# Shaping a minibinder for the ribonuclease P protein component

Target, the ribonuclease P protein component: MIRETRLRRREDFQRVLSAGRSKSDSLLILKTAPGSTESSRIGIVTSKKLGCAVVRNRVRRRLREILRKAEIKNSIDAVFIARSSAASVPFAELEASACNLMKRVGLVSS

Starting binder: QDEFDFENISYEEMAEYMEQSMEAGFLSTAMHFYALAKEDGDKKGEKKFEKLIKKTAKKFGLEYLLQ

Co-folded model of the target and the binder:
């Protein structure tokens, strides 16, 4: 079973990455598309150039924590793409970026 | 079922992934990754995305978006 809040399948990533709304800043790029399930599904792209496995895991863990606290709308598939700068900022800055992008792209209520 | 490891991916692997399914809609996202590869000093990734962008634009008649 794929975890309910994670986007994992190649074709689901393909659909989000090839269409949908996009907002970005100096830390993150956020893309969305309508989802096919009631639960929204969130994928995270962390390239090997962002850092070693420990660094990438930390960025993902911090993003997942932010997402856990957010009131994410139903039926939206989304992908966060972390820029390398995301690995070197305090948690509060990453949280401000993610929350701002989620509001602007319509993933959360304003 | 068909999962792909986007959490531990090189820019070269991402370009190959996008090339396999080659869609017009990938053009803007490929341009994003081109810029990211440049930012990160990844010359191989940068070159792969440059080629992907040109190939995608030619296939879908979108060369006018390239300067």
């Amino acid at each position: 079973m794929i975890r309910e809040t994670r986007l994992r399948r190649r074709e689901d990533f393909q659909r989000v990455l090839s269409a949908g709304r996009s907002k970005s800043d100096s830390l993150l790029i956020l893309k969305t598309a309508p989802g096919s399930t009631e639960s929204s599904r969130i994928g995270i792209v962390t390239s090997k150039k962002l850092g070693c496995a420990v660094v990438r895991n930390r960025v993902r863990r911090r993003l997942r924590e932010i997402l856990r606290k957010a009131e994410i709308k139903n039926s939206i598939d989304a992908v966060f793409i972390a820029r390398s700068s995301a690995a070197s900022v305090p948690f509060a800055e990453l949280e401000a970026s993610a929350c701002n992008l989620m509001k602007r792209v319509g993933l959360v209520s304003s | 079922q068909d999962e792909f490891d986007f959490e531990n991916i090189s820019y070269e692997e991402m370009a190959e992934y996008m090339e396999q399914s080659m869609e017009a809609g990938f053009l803007s996202t490929a341009m994003h990754f081109y810029a990211l590869a440049k930012e990160d000093g990844d010359k191989k990734g940068e070159k792969k995305f440059e080629k992907l962008i040109k190939k995608t634009a030619k296939k879908f008649g979108l060369e006018y978006l390239l300067q």

All structures and effects on binding here are a model's predictions, not measurements.

## The N-terminal loop and the far end of helix 2

Step 1. Binder Glu7, in the N-terminal loop, packs against target Arg60 and forms a salt bridge with it, while its backbone hydrogen-bonds to Thr46 and Arg60. Is E7L better, worse or a tie?

Prediction: Far worse, with no reliable binding pose. Leucine cannot pair with arginine's charge, which probably matters here.

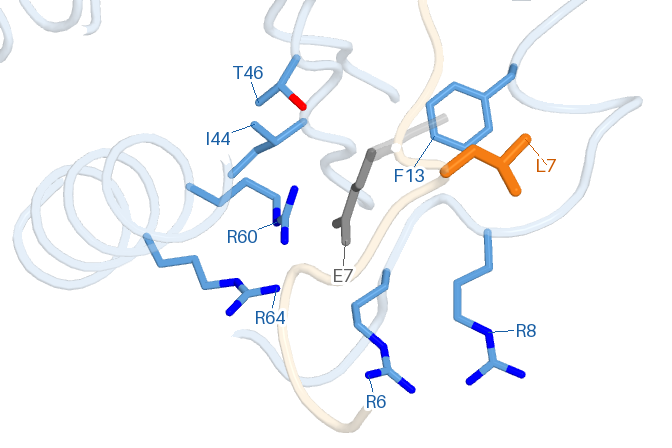
E7L near target Thr46, Arg60 and Arg64, with the old side chain gray, the new one orange and target residues blue. The close-ups each come from a single predicted structure, whose polar contacts are dashed; the text counts only contacts that most of the models share.

Step 2. Binder Asp40, in helix 2, rests against target Lys49 and hydrogen-bonds to Ser84. Does D40N reduce affinity?

Prediction: Yes, sharply, and the model cannot place the binder with confidence. Asparagine is similar in shape but neutral, so a negative charge near Lys49 seems important.

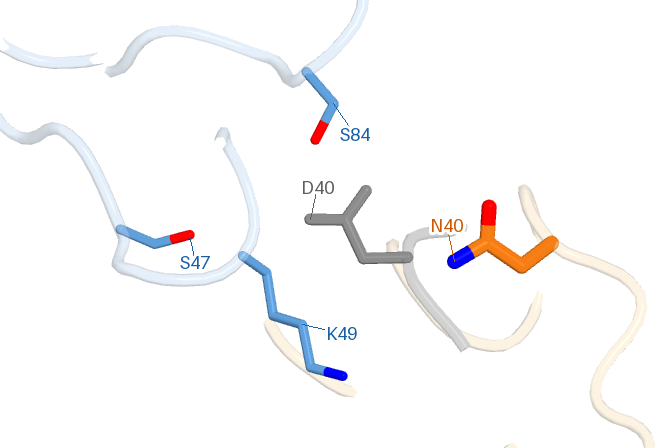
D40N, overlaid on the earlier design's pose, with target Ser47, Lys49 and Ser84.

Step 3. Binder Leu36, also in helix 2, lies against target Ile29 and Arg83. Would L36I hurt binding?

Prediction: Yes, badly; no dependable pose emerges. Isoleucine is just as hydrophobic but branches closer to the backbone, which may spoil the fit.

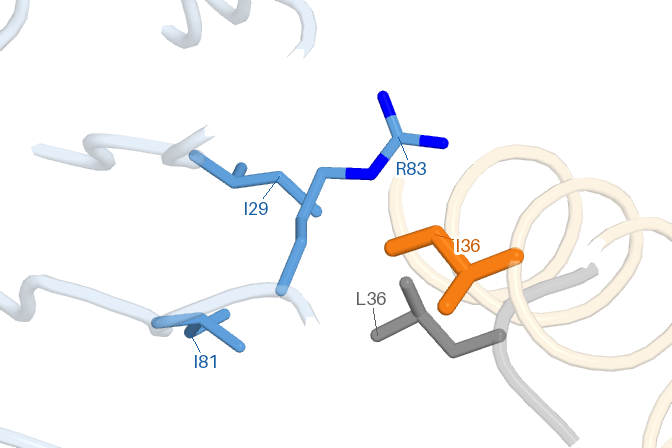
L36I with target Ile29, Ile81 and Arg83.

Step 4. The starting design is still the best so far, with binder Glu7 paired to target Arg60. Would E7Q bind more weakly or more strongly?

Prediction: Much more weakly. Gln7 keeps the packing and backbone hydrogen bonds, adding one to target Arg56, but the salt bridge is gone. Both mutations at this position remove the charge, making that the likely cause.

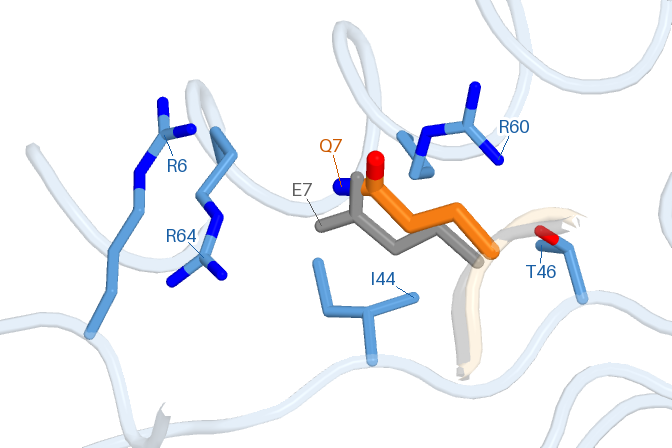
E7Q with target Thr46, Arg60 and Arg64.

## Helix 2 and the middle of the loop

Step 5. Binder Phe26, in helix 2, covers Gln14, Leu17 and Ser18 on a target helix. Is F26T better, worse or a tie?

Prediction: Worse. Thr26 makes only a hydrogen bond to Ser18, the pose shifts, and binder Glu23 loses hold of target Gln14. A small polar group apparently cannot replace the ring's broad contact.

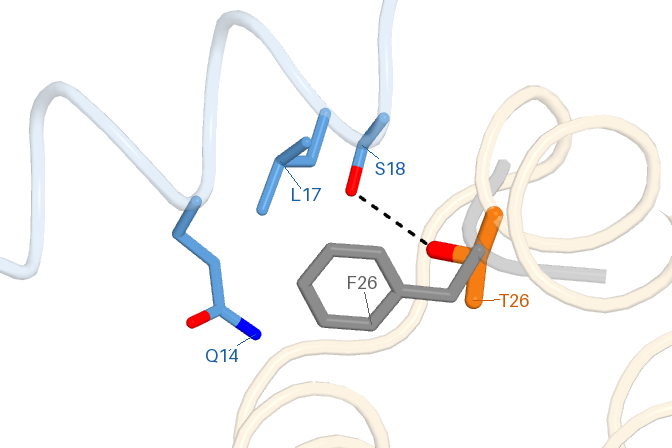
F26T with target Gln14, Leu17 and Ser18.

Step 6. Binder Asn8, in the loop, hydrogen-bonds to target Arg56. Does N8V reduce affinity?

Prediction: Yes, greatly, leaving no trustworthy pose. Valine's side chain cannot accept that bond, and it may also disfavor the loop's shape.

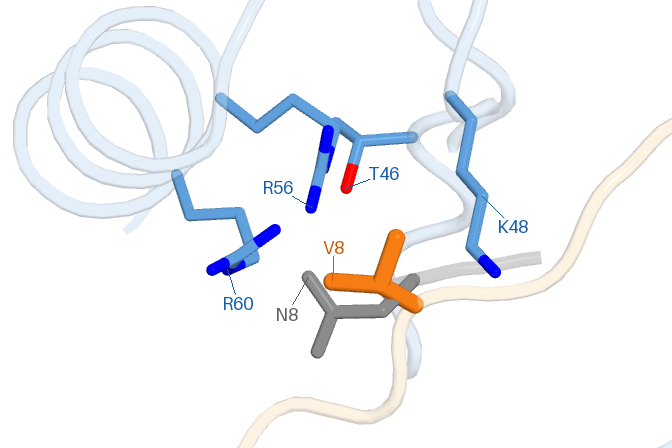
N8V, overlaid on the earlier design's pose, with target Lys48, Arg56 and Arg60.

Step 7. Binder His32, in helix 2, touches Ile29 on a target strand. Would H32D hurt binding?

Prediction: No, it should help. Asp32 still touches Ile29 and adds a salt bridge to target Lys31, the probable source of the gain. H32D is carried forward in the best design so far.

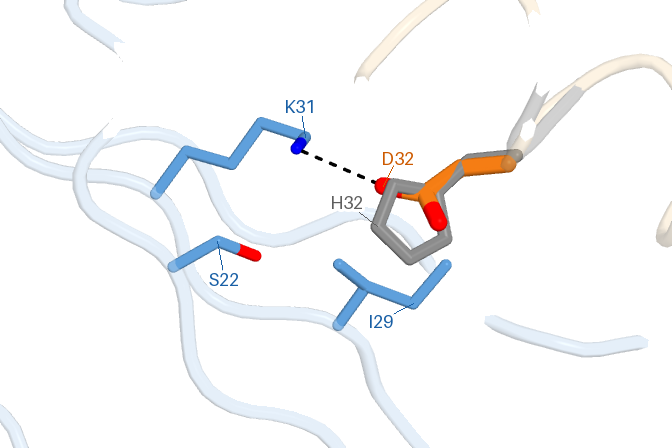
H32D with target Ser22, Ile29 and Lys31.

Step 8. Binder Ile9, in the loop, shares a backbone hydrogen bond with target Lys48. Would I9L bind more weakly or more strongly than the best design so far?

Prediction: More weakly. Leu9 only grazes the target, and the bond to Lys48 disappears, as does the backbone bond from binder Phe6 to target Thr46. New polar contacts from binder Glu7 and Asn8 do not compensate. Isoleucine's branching may hold the loop in the shape needed for backbone pairing.

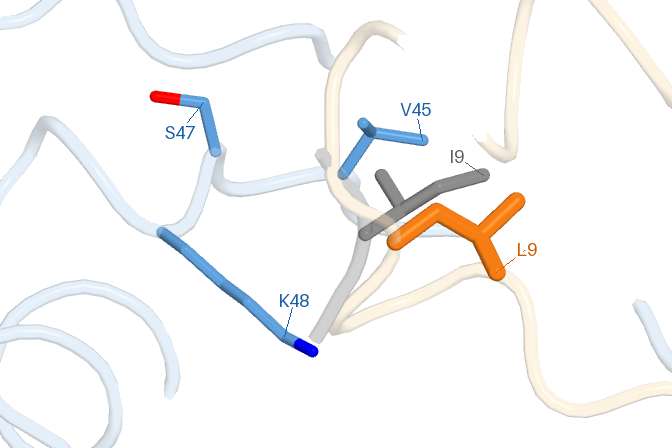
I9L with target Val45, Ser47 and Lys48.

Step 9. Binder Leu36 offers a nonpolar surface to target Ile29 and Arg83. Is L36Q better, worse or a tie?

Prediction: Far worse. Gln36 keeps Arg83 and hydrogen-bonds to the backbone of target Ala82, but it leaves Ile29, and several contacts elsewhere go too. The new bond seems a poor trade for leucine's close fit.

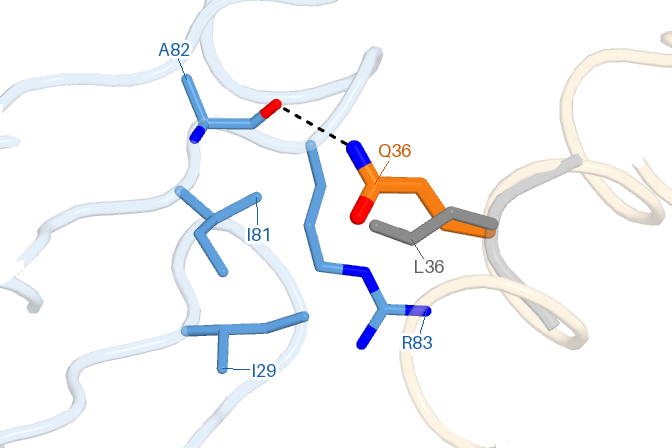
L36Q with target Ile29, Ala82 and Arg83.

## The target's arginines and the surfaces beside them

Step 10. Binder Tyr17, in helix 1, packs against target Arg10 and Gln14 and hydrogen-bonds to their backbone. Does Y17I reduce affinity?

Prediction: Yes, substantially. Ile17 still touches both and bonds to Gln14 through its own backbone, but binder Gln20 and Glu23 lose their hydrogen bonds to Arg10 and Gln14, respectively. A short, branched side chain probably fills this space less well than a ring.

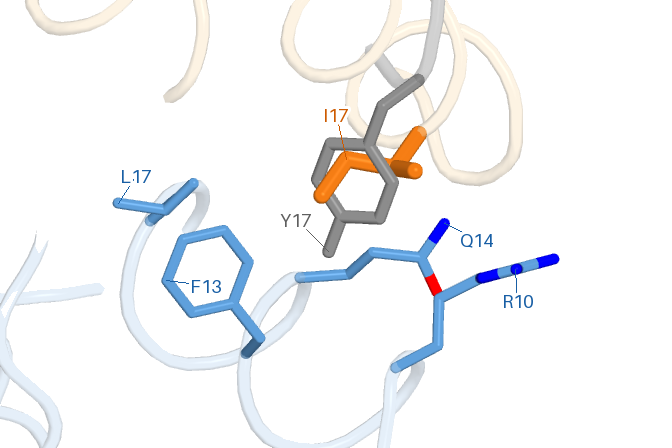
Y17I with target Arg10, Phe13 and Gln14.

Step 11. Binder Phe4, in the loop, leans on target Arg10. Would F4E hurt binding?

Prediction: Yes, severely. Glu4 stays against Arg10 and gains a salt bridge to it, yet binder Asp2, Phe6 and Ile9 lose their backbone bonds to target Arg10, Thr46 and Lys48. The ring may help seat the whole loop, which a charge pair does not do.

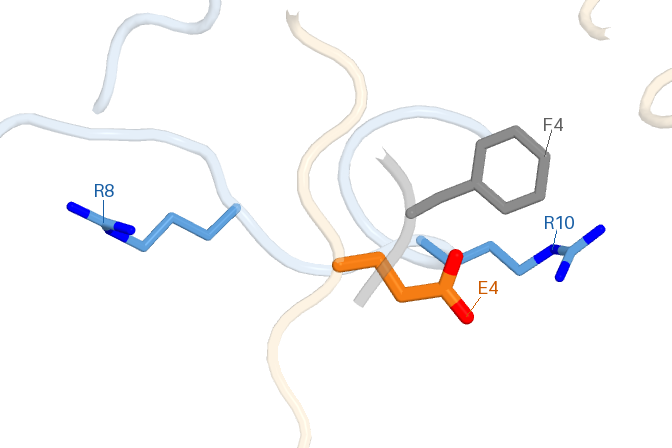
F4E with target Arg8 and Arg10.

Step 12. Binder Asn8 accepts a hydrogen bond from target Arg56. Would N8Y bind more weakly or more strongly?

Prediction: Much more weakly. Tyr8 lies against Arg56 without bonding to it, and binder Asp2 and Phe6 lose their backbone bonds to the target. Together with the valine result, this suggests a need for a small polar side chain.

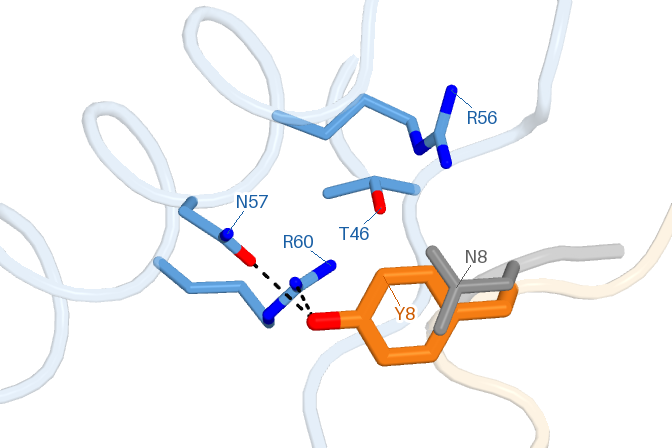
N8Y with target Thr46, Arg56 and Arg60.

Step 13. Binder Leu36 fits against target Ile29 and Arg83. Is L36F better, worse or a tie?

Prediction: Far worse. Phe36 keeps both partners, but binder Met14 and Phe33 come off target Val45, and binder Thr29 stops packing against Leu17. The bulkier ring may prop the helices away. With isoleucine and glutamine also faring poorly, the site seems to select for leucine's particular shape.

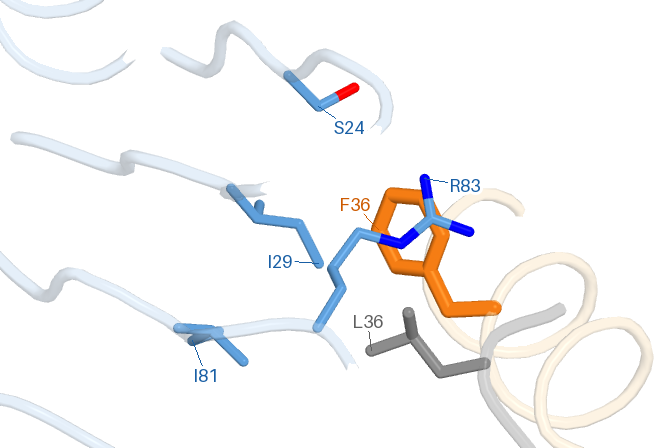
L36F with target Ile29, Ile81 and Arg83.

## The face of helix 1

Step 14. Binder Tyr11, in helix 1, spans target Ser47 and Lys49. Does Y11L reduce affinity?

Prediction: Yes. Leu11 touches only Ser47, while binder Phe33 and Leu36 lose contact with target Val45 and Ile29. Leucine is probably too short to cover the same surface.

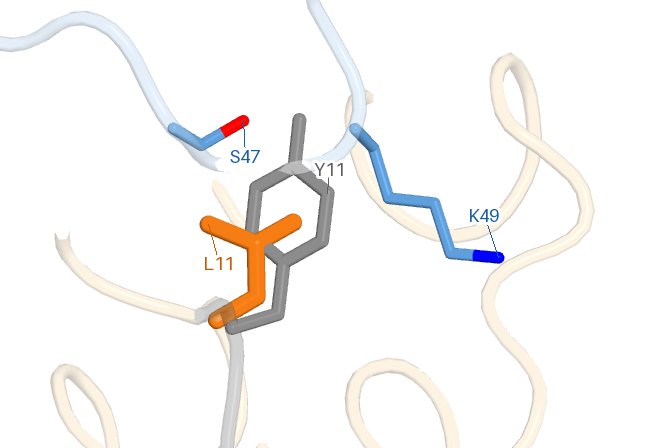
Y11L with target Ser47 and Lys49.

Step 15. Binder Tyr17 sets its ring against target Arg10 and Gln14 and bonds to their backbone. Would Y17F hurt binding?

Prediction: No, it should improve it. Phe17 gives up those bonds but keeps the packing and also reaches target Phe13. Binder Ser21 gains a hydrogen bond to Gln14, although Asp2 loses its backbone bond to Arg10. Without the hydroxyl, the ring may settle more snugly. Y17F joins H32D in the best design so far.

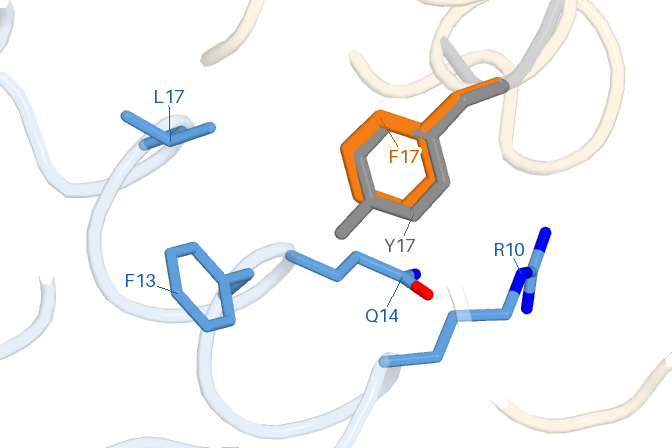
Y17F with target Arg10, Phe13 and Gln14.

Step 16. Binder Phe17 now contacts target Arg10, Phe13 and Gln14. Would F17N bind more weakly or more strongly?

Prediction: More weakly. Asn17 hydrogen-bonds to Arg10 and Gln14 but loses the packing, and binder Ser21 and Glu23 loosen their grip on Gln14. Across the variants here, aromatic packing appears to count for more than hydrogen bonding.

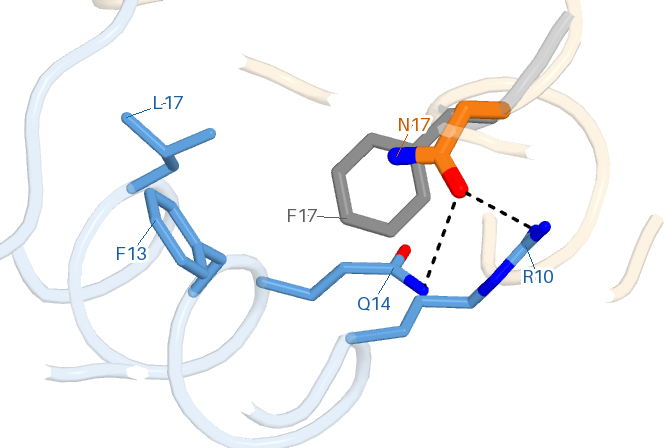
F17N with target Arg10, Phe13 and Gln14.

## What this target wants from a binder

The best design overall carries H32D/Y17F. It is predicted to bind far better than the starting design, and its interface is modelled with confidence.

Final binder: QDEFDFENISYEEMAEFMEQSMEAGFLSTAMDFYALAKEDGDKKGEKKFEKLIKKTAKKFGLEYLLQ

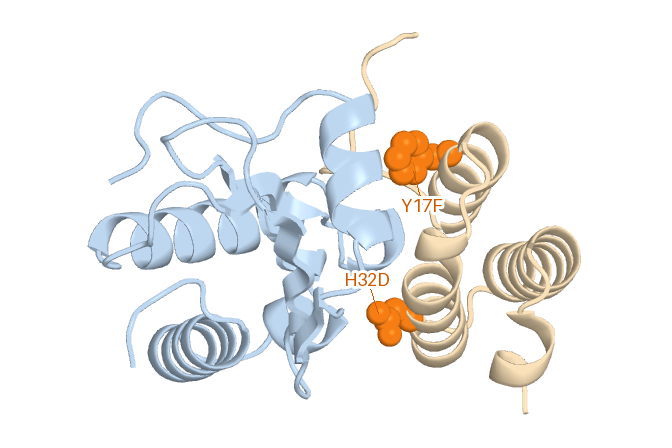
The final complex, with the target pale blue, the binder pale orange and the mutated side chains as orange spheres.

The predictions favor acidic side chains beside particular basic residues of the target: binder Glu7 with Arg60, Asp32 with Lys31 and Asp40 near Lys49. They favor aromatic rings on the broader surfaces: binder Phe4 on Arg10, Tyr11 over Ser47 and Lys49, Phe17 against Arg10, Phe13 and Gln14, and Phe26 across Gln14, Leu17 and Ser18.

Shape also appears to matter. Binder position 36 does best with leucine against target Ile29 and Arg83, position 8 with a small polar asparagine facing Arg56, and position 9 with isoleucine, in a loop whose backbone pairs with Thr46 and Lys48.

The predictions argue against neutralizing binder Glu7 or Asp40, trading a ring for a smaller side chain even when it adds a hydrogen bond or salt bridge, and treating leucine and isoleucine as interchangeable.